Engineer: The target is glutathione peroxidase, an enzyme that reduces peroxides. Its sequence, possibly just one domain, is MSTLPLETNIPQIPLQRPDGTFATLSDYLGQVVLVVNVASKCGLTPQYAGLESLYKEKREAGLTVLAFPAGNFRDQELDSDTEISAFCTLNYGVSFPIFSKISVAGADQHPLYAGLTHALPQALAADEFVTMMQKHNLHLASEPELLWNFEKFLISRQGEVVGRFAPHIGVEDPRLAQAIEAELAKA

The starting binder is a nanobody, numbered sequentially along its chain: QVQLQESGGGLVQAGESLRLSCAASGGVFDSFGMGWFRQAPGKEREFVASISWIINTTYAMDFVKGRFTISRDNSKNTLYLQMNSLKPEDTAVYYCAAPVDFGGNVRDRDSLYWGQGTQVTVSS

Where does it sit?

Analyst: Over the target's S40 to G43 loop and nearby helices, including N91, M132 and H136. All structures and binding effects here are computed predictions, not measurements. Each variant's binder mutations are compared with the best design so far, the reference.

Engineer: Take N to Q at position 105, in CDR3. N105 hydrogen-bonds to the target's S40 and K41 backbone and rests against K41 and C42. True or false: this variant is predicted to outperform the reference.

Analyst: False, it is predicted to underperform, with no reliable placement. The extra methylene probably pushes the amide past its partner.

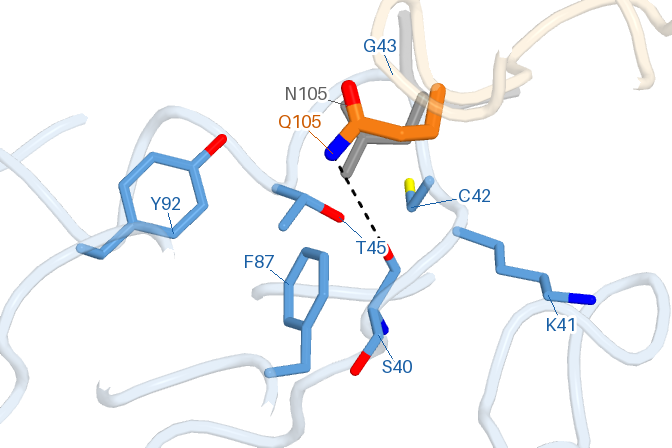
N to Q at position 105 near target S40, K41 and C42, with the old side chain gray, the new orange and target residues blue. Here and below, any dashes link polar atoms that lie close in one sampled model; some don't hold up in repeat predictions, and the text doesn't count them.

Engineer: What are I to S at position 55 and R to V at position 107 likely to do to binding? I55 contacts target Q47 and H168; R107 hydrogen-bonds to target N91.

Analyst: Likely diminish it greatly. No dependable complex emerges. Serine offers less nonpolar surface and valine cannot form arginine's bonds, so either could be responsible.

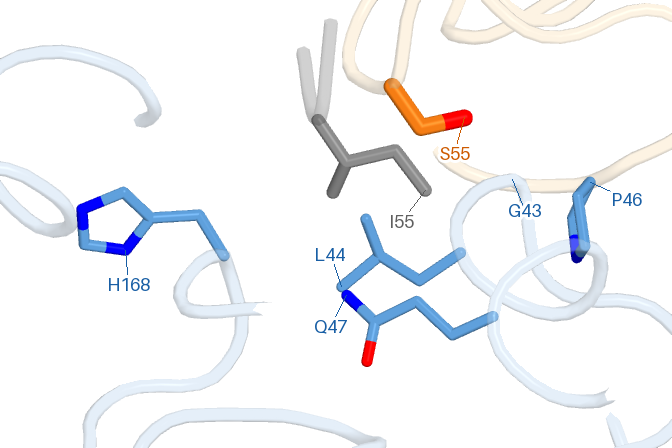
I to S at position 55 near target Q47 and H168.

Engineer: Will S to T at position 52 with G to Y at position 103 strengthen predicted binding? S52 grazes target G43; G103's backbone bonds to target G43 and Q76.

Analyst: Yes, greatly, the prediction says, making this the reference. Y103 keeps those bonds, lies against target R74, H136, L138 and W148, and hydrogen-bonds to H136's backbone. T52 adds a glancing contact with target P46. The ring plausibly fills empty space, though neither mutation appears alone.

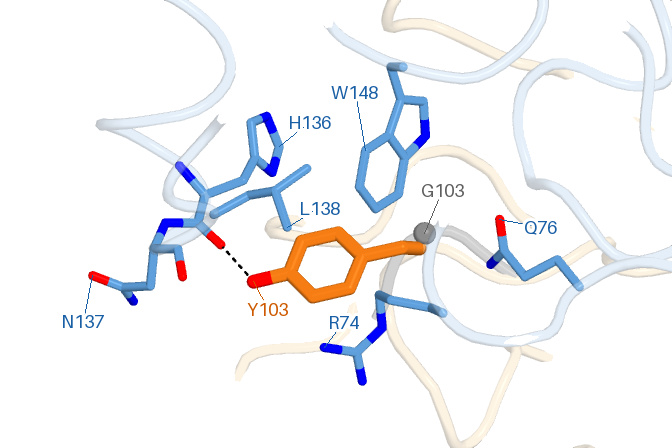
G to Y at position 103 among target R74, H136, L138 and W148.

Engineer: Rank D to K at position 30 plus F to L at position 32 against the reference. In CDR1, D30's backbone bonds to target H136, and F32 contacts target G43, L44 and M133.

Analyst: The reference is predicted to bind far more strongly. K30 only brushes H136, L32 loses L44, and binder Y59 leaves target Y92. Leucine may underfill this hydrophobic spot, but the charge reversal could also matter.

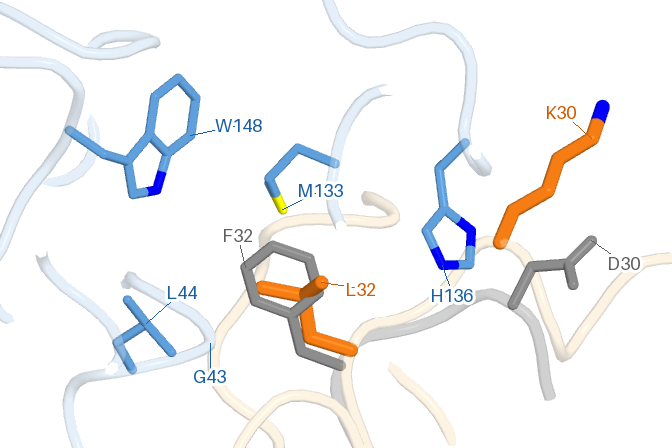
F to L at position 32 and D to K at position 30 near target L44, M133 and H136.

Engineer: Consider D to Q at position 108, where D108 leans on target K41. True or false: this is expected to outperform the reference.

Analyst: False, it is predicted to fall far short, without a trustworthy pose. Perhaps a negative charge is needed beside that lysine.

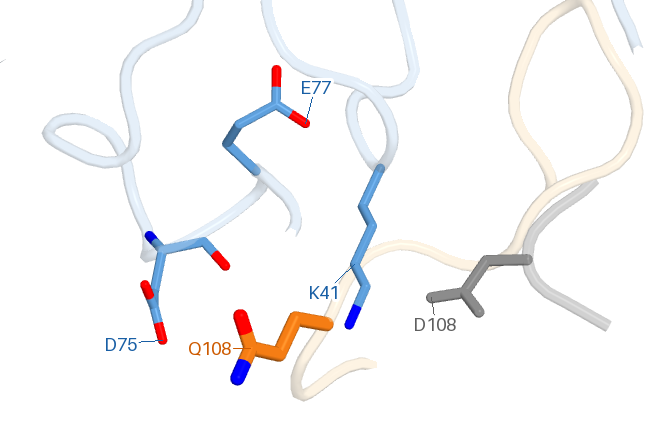
D to Q at position 108 near target K41, overlaid on the earlier pose.

Engineer: What would F to Y at position 32 and Y to K at position 103 do? F32 sits against target G43, L44 and M133; Y103 against target R74, H136, L138 and W148.

Analyst: Likely weaken predicted binding sharply, leaving the placement uncertain. Burying a hydroxyl could be costly, as could swapping a ring for a positive charge beside R74.

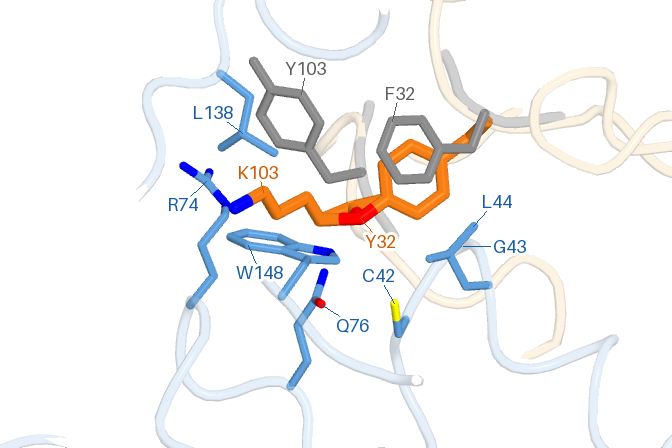
F to Y at position 32 and Y to K at position 103 near target L44, R74 and W148, overlaid on the earlier pose.

Engineer: Will Y to L at position 59 with D to R at position 108 tighten modelled binding? Y59 touches target A49 and Y92 and bonds to N91's backbone; D108 meets target K41.

Analyst: No, binding is expected to be far weaker, with no settled pose. Arginine may repel K41, and leucine lacks the aromatic ring.

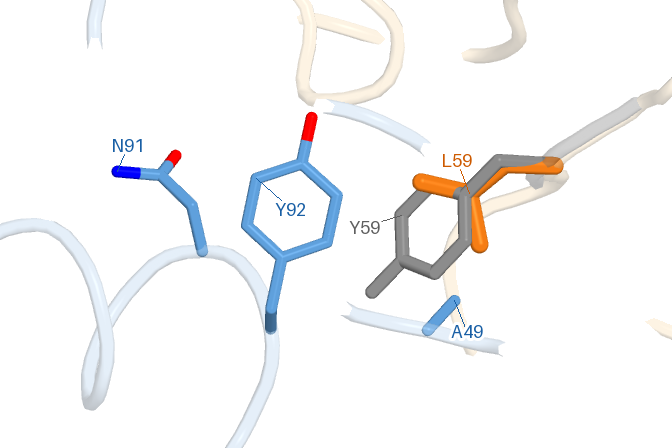
Y to L at position 59 near target A49, N91 and Y92, overlaid on the earlier pose.

Engineer: Which is predicted to bind more strongly, the reference or D to Y at position 30 plus G to E at position 104? D30's backbone bonds to target H136; G104 skims target K41, C42, G43 and Q76.

Analyst: Neither; they look equivalent in the prediction, so the reference stays. The contacts persist, suggesting that these side chains contribute little.

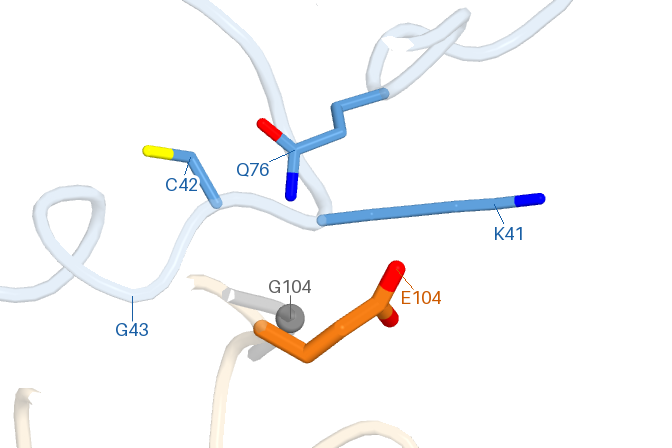
G to E at position 104 near target K41, G43 and Q76.

Engineer: Take D to W at position 101. D101 forms a salt bridge with target R74. True or false: this is predicted to outperform the reference.

Analyst: True, it is predicted to, and becomes the reference. W101 has no stable target contact, yet binder F32 gains target M132, and binder I54 gains target F129 and H168. The effect seems indirect, perhaps through CDR3's shape.

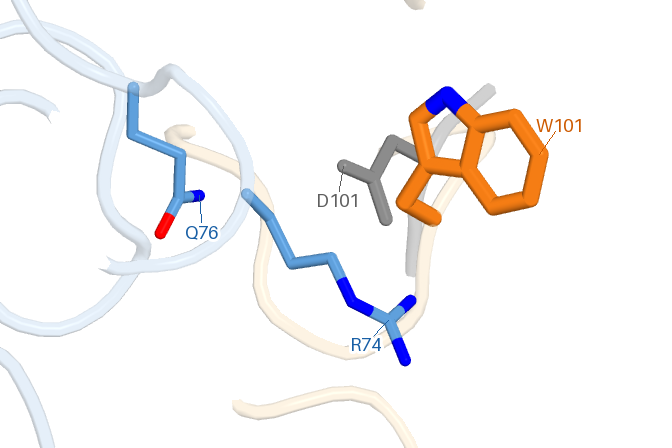
D to W at position 101 near target R74 and Q76.

Engineer: What are I to G at position 55 and F to I at position 102 likely to do? I55 meets target Q47 and H168; F102 meets target M133, H136 and L138.

Analyst: Likely diminish computed binding severely, with no credible docking. Both remove nonpolar surface, and their shares cannot be separated.

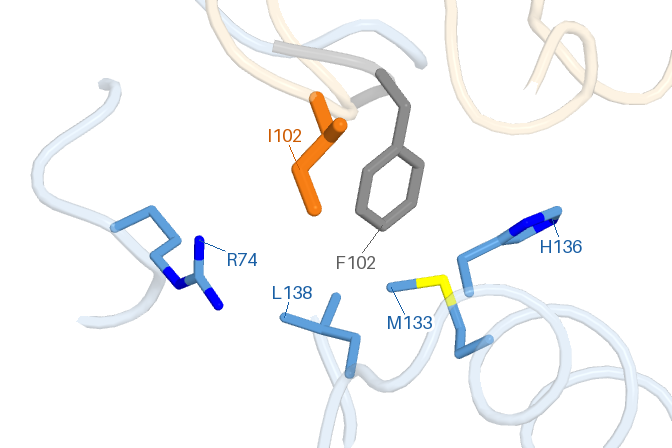
F to I at position 102 near target M133, H136 and L138.

Engineer: Are F to W at position 32 and Y to H at position 59 expected to let the binder engage more strongly? F32 contacts target G43, L44, M132 and M133; Y59 touches target A49 and bonds to N91's backbone.

Analyst: Yes, more strongly by prediction, and both carry forward. W32 keeps those contacts and adds target F129 and W148, while binder I54 loses F129. H59 trades A49 and N91 for target Y92. The larger indole may fill the hydrophobic patch better, though H59 could contribute.

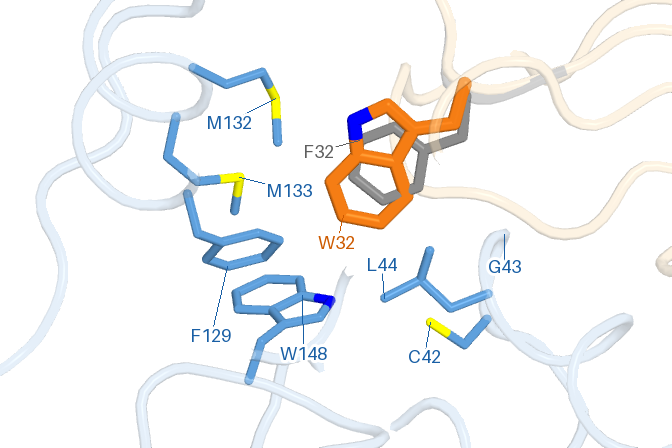
F to W at position 32 among target L44, F129, M132, M133 and W148.

Engineer: Rank W to D at position 101 against the reference. W101 has no lasting contact with the target.

Analyst: The reference is predicted to bind far more strongly; the reversal gives no convincing pose. Direct contacts don't explain this, but it fits tryptophan supporting the loop.

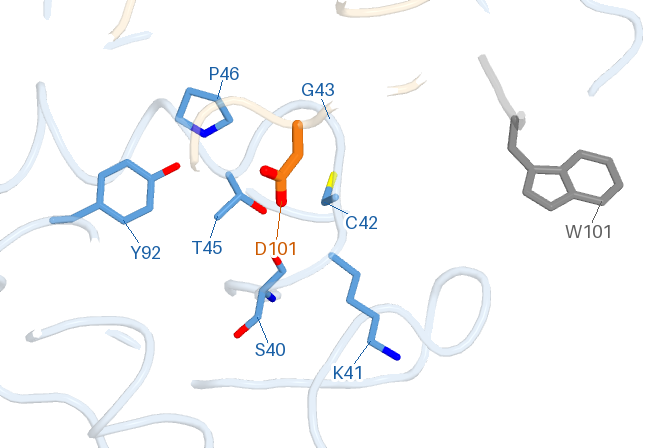
W to D at position 101 with target S40 to G43, overlaid on the earlier pose.

Engineer: Consider T to I at position 57 with D to Q at position 108. T57 grazes target P46 and E172; D108 rests on target K41. True or false: this is expected to outperform the reference.

Analyst: False, it is predicted to do far worse, with its position unresolved. Q108 alone was damaging earlier, so I57's effect is unclear.

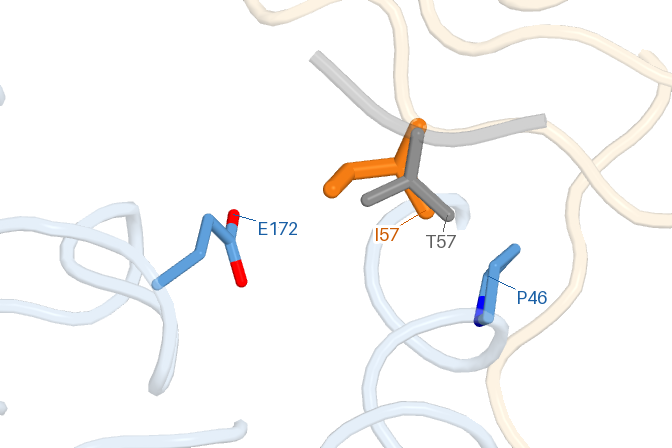
T to I at position 57 near target P46 and E172, overlaid on the earlier pose.

Engineer: What's I to V at position 54 likely to do? I54, in CDR2, touches target M132 and H168.

Analyst: Likely nothing, so the reference stands. V54 keeps M132 and loses H168, a contact that appears dispensable here.

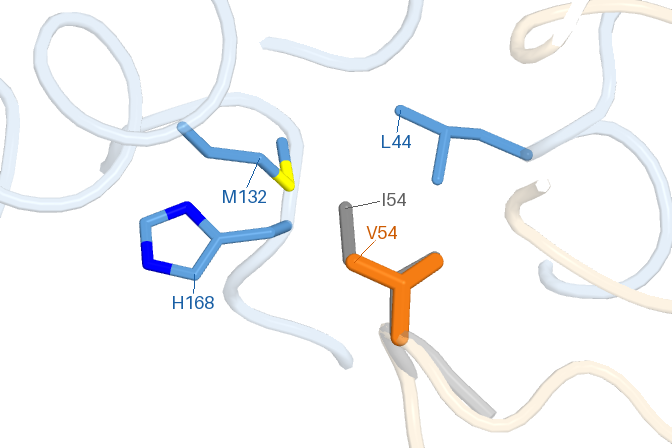
I to V at position 54 near target M132 and H168.

Engineer: Will D to T at position 108, against target K41, strengthen predicted binding?

Analyst: No, it is predicted to weaken greatly, and the pose is doubtful. Threonine is short and polar but neutral, again suggesting that charge matters.

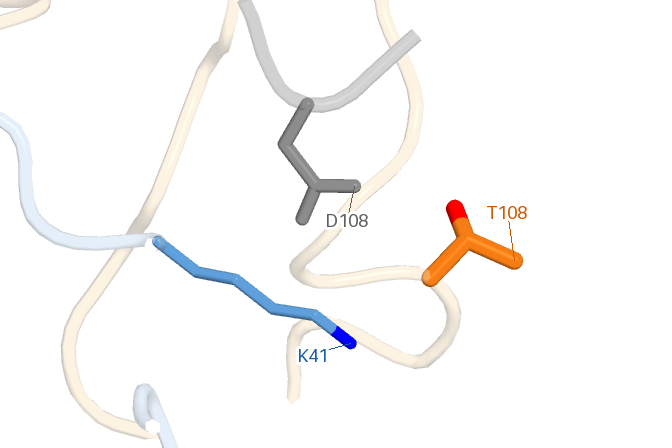
D to T at position 108 near target K41, overlaid on the earlier pose.

Engineer: Rank W to D at position 101 plus D to Q at position 108 against the reference. W101 makes no consistent target contact; D108 touches target K41.

Analyst: The reference is predicted to be far stronger, and the variant has no reliable placement. Each mutation hurt alone, and an acid at 101 apparently cannot replace the one at 108.

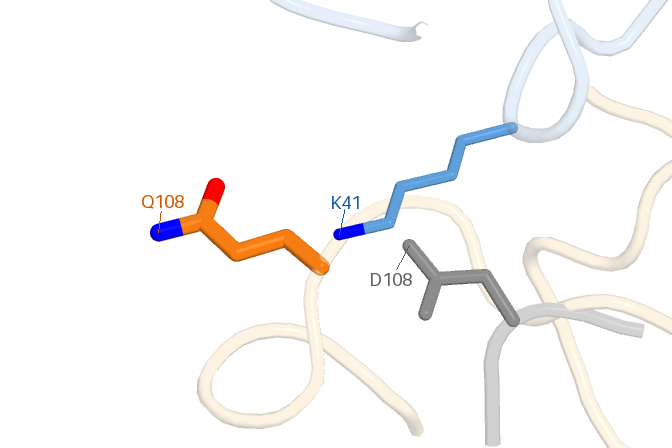
D to Q at position 108 near target K41, overlaid on the earlier pose.

Engineer: Which design is best overall?

Analyst: The one carrying W32, T52, H59, W101 and Y103, predicted to bind far better than the start, with a confidently modelled interface: QVQLQESGGGLVQAGESLRLSCAASGGVFDSWGMGWFRQAPGKEREFVASITWIINTTHAMDFVKGRFTISRDNSKNTLYLQMNSLKPEDTAVYYCAAPVWFYGNVRDRDSLYWGQGTQVTVSS

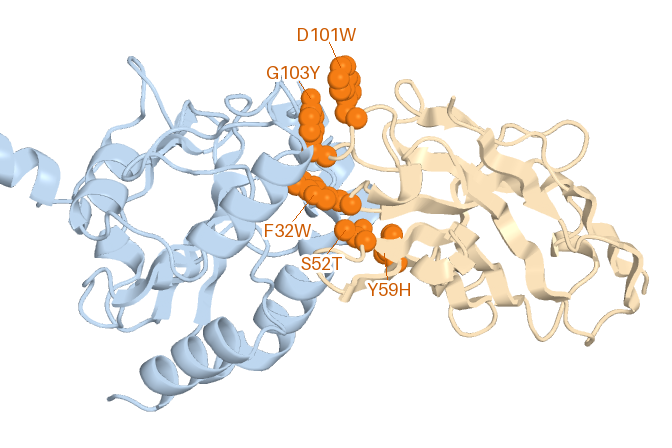
The final complex, target pale blue and binder pale orange, with changed side chains as orange spheres.

Engineer: What does this target want from a binder?

Analyst: The predictions favor aromatic bulk: W32 against target L44, F129, M132 and M133, and F102 and Y103 around target L138. They favor short polar residues at the target's K41 loop, N105 for hydrogen bonds and D108 probably for charge. Binder W101 helps, apparently indirectly. Keeping I55 against target Q47 and H168, and R107 bonded to target N91, looks prudent, though the evidence for these and the aromatic contacts comes from paired mutations. Position 54 tolerates valine, and 30 and 104 show some freedom. The predictions argue against lengthening 105, removing the acid at 108, restoring aspartate at 101 or shrinking the main hydrophobic contacts.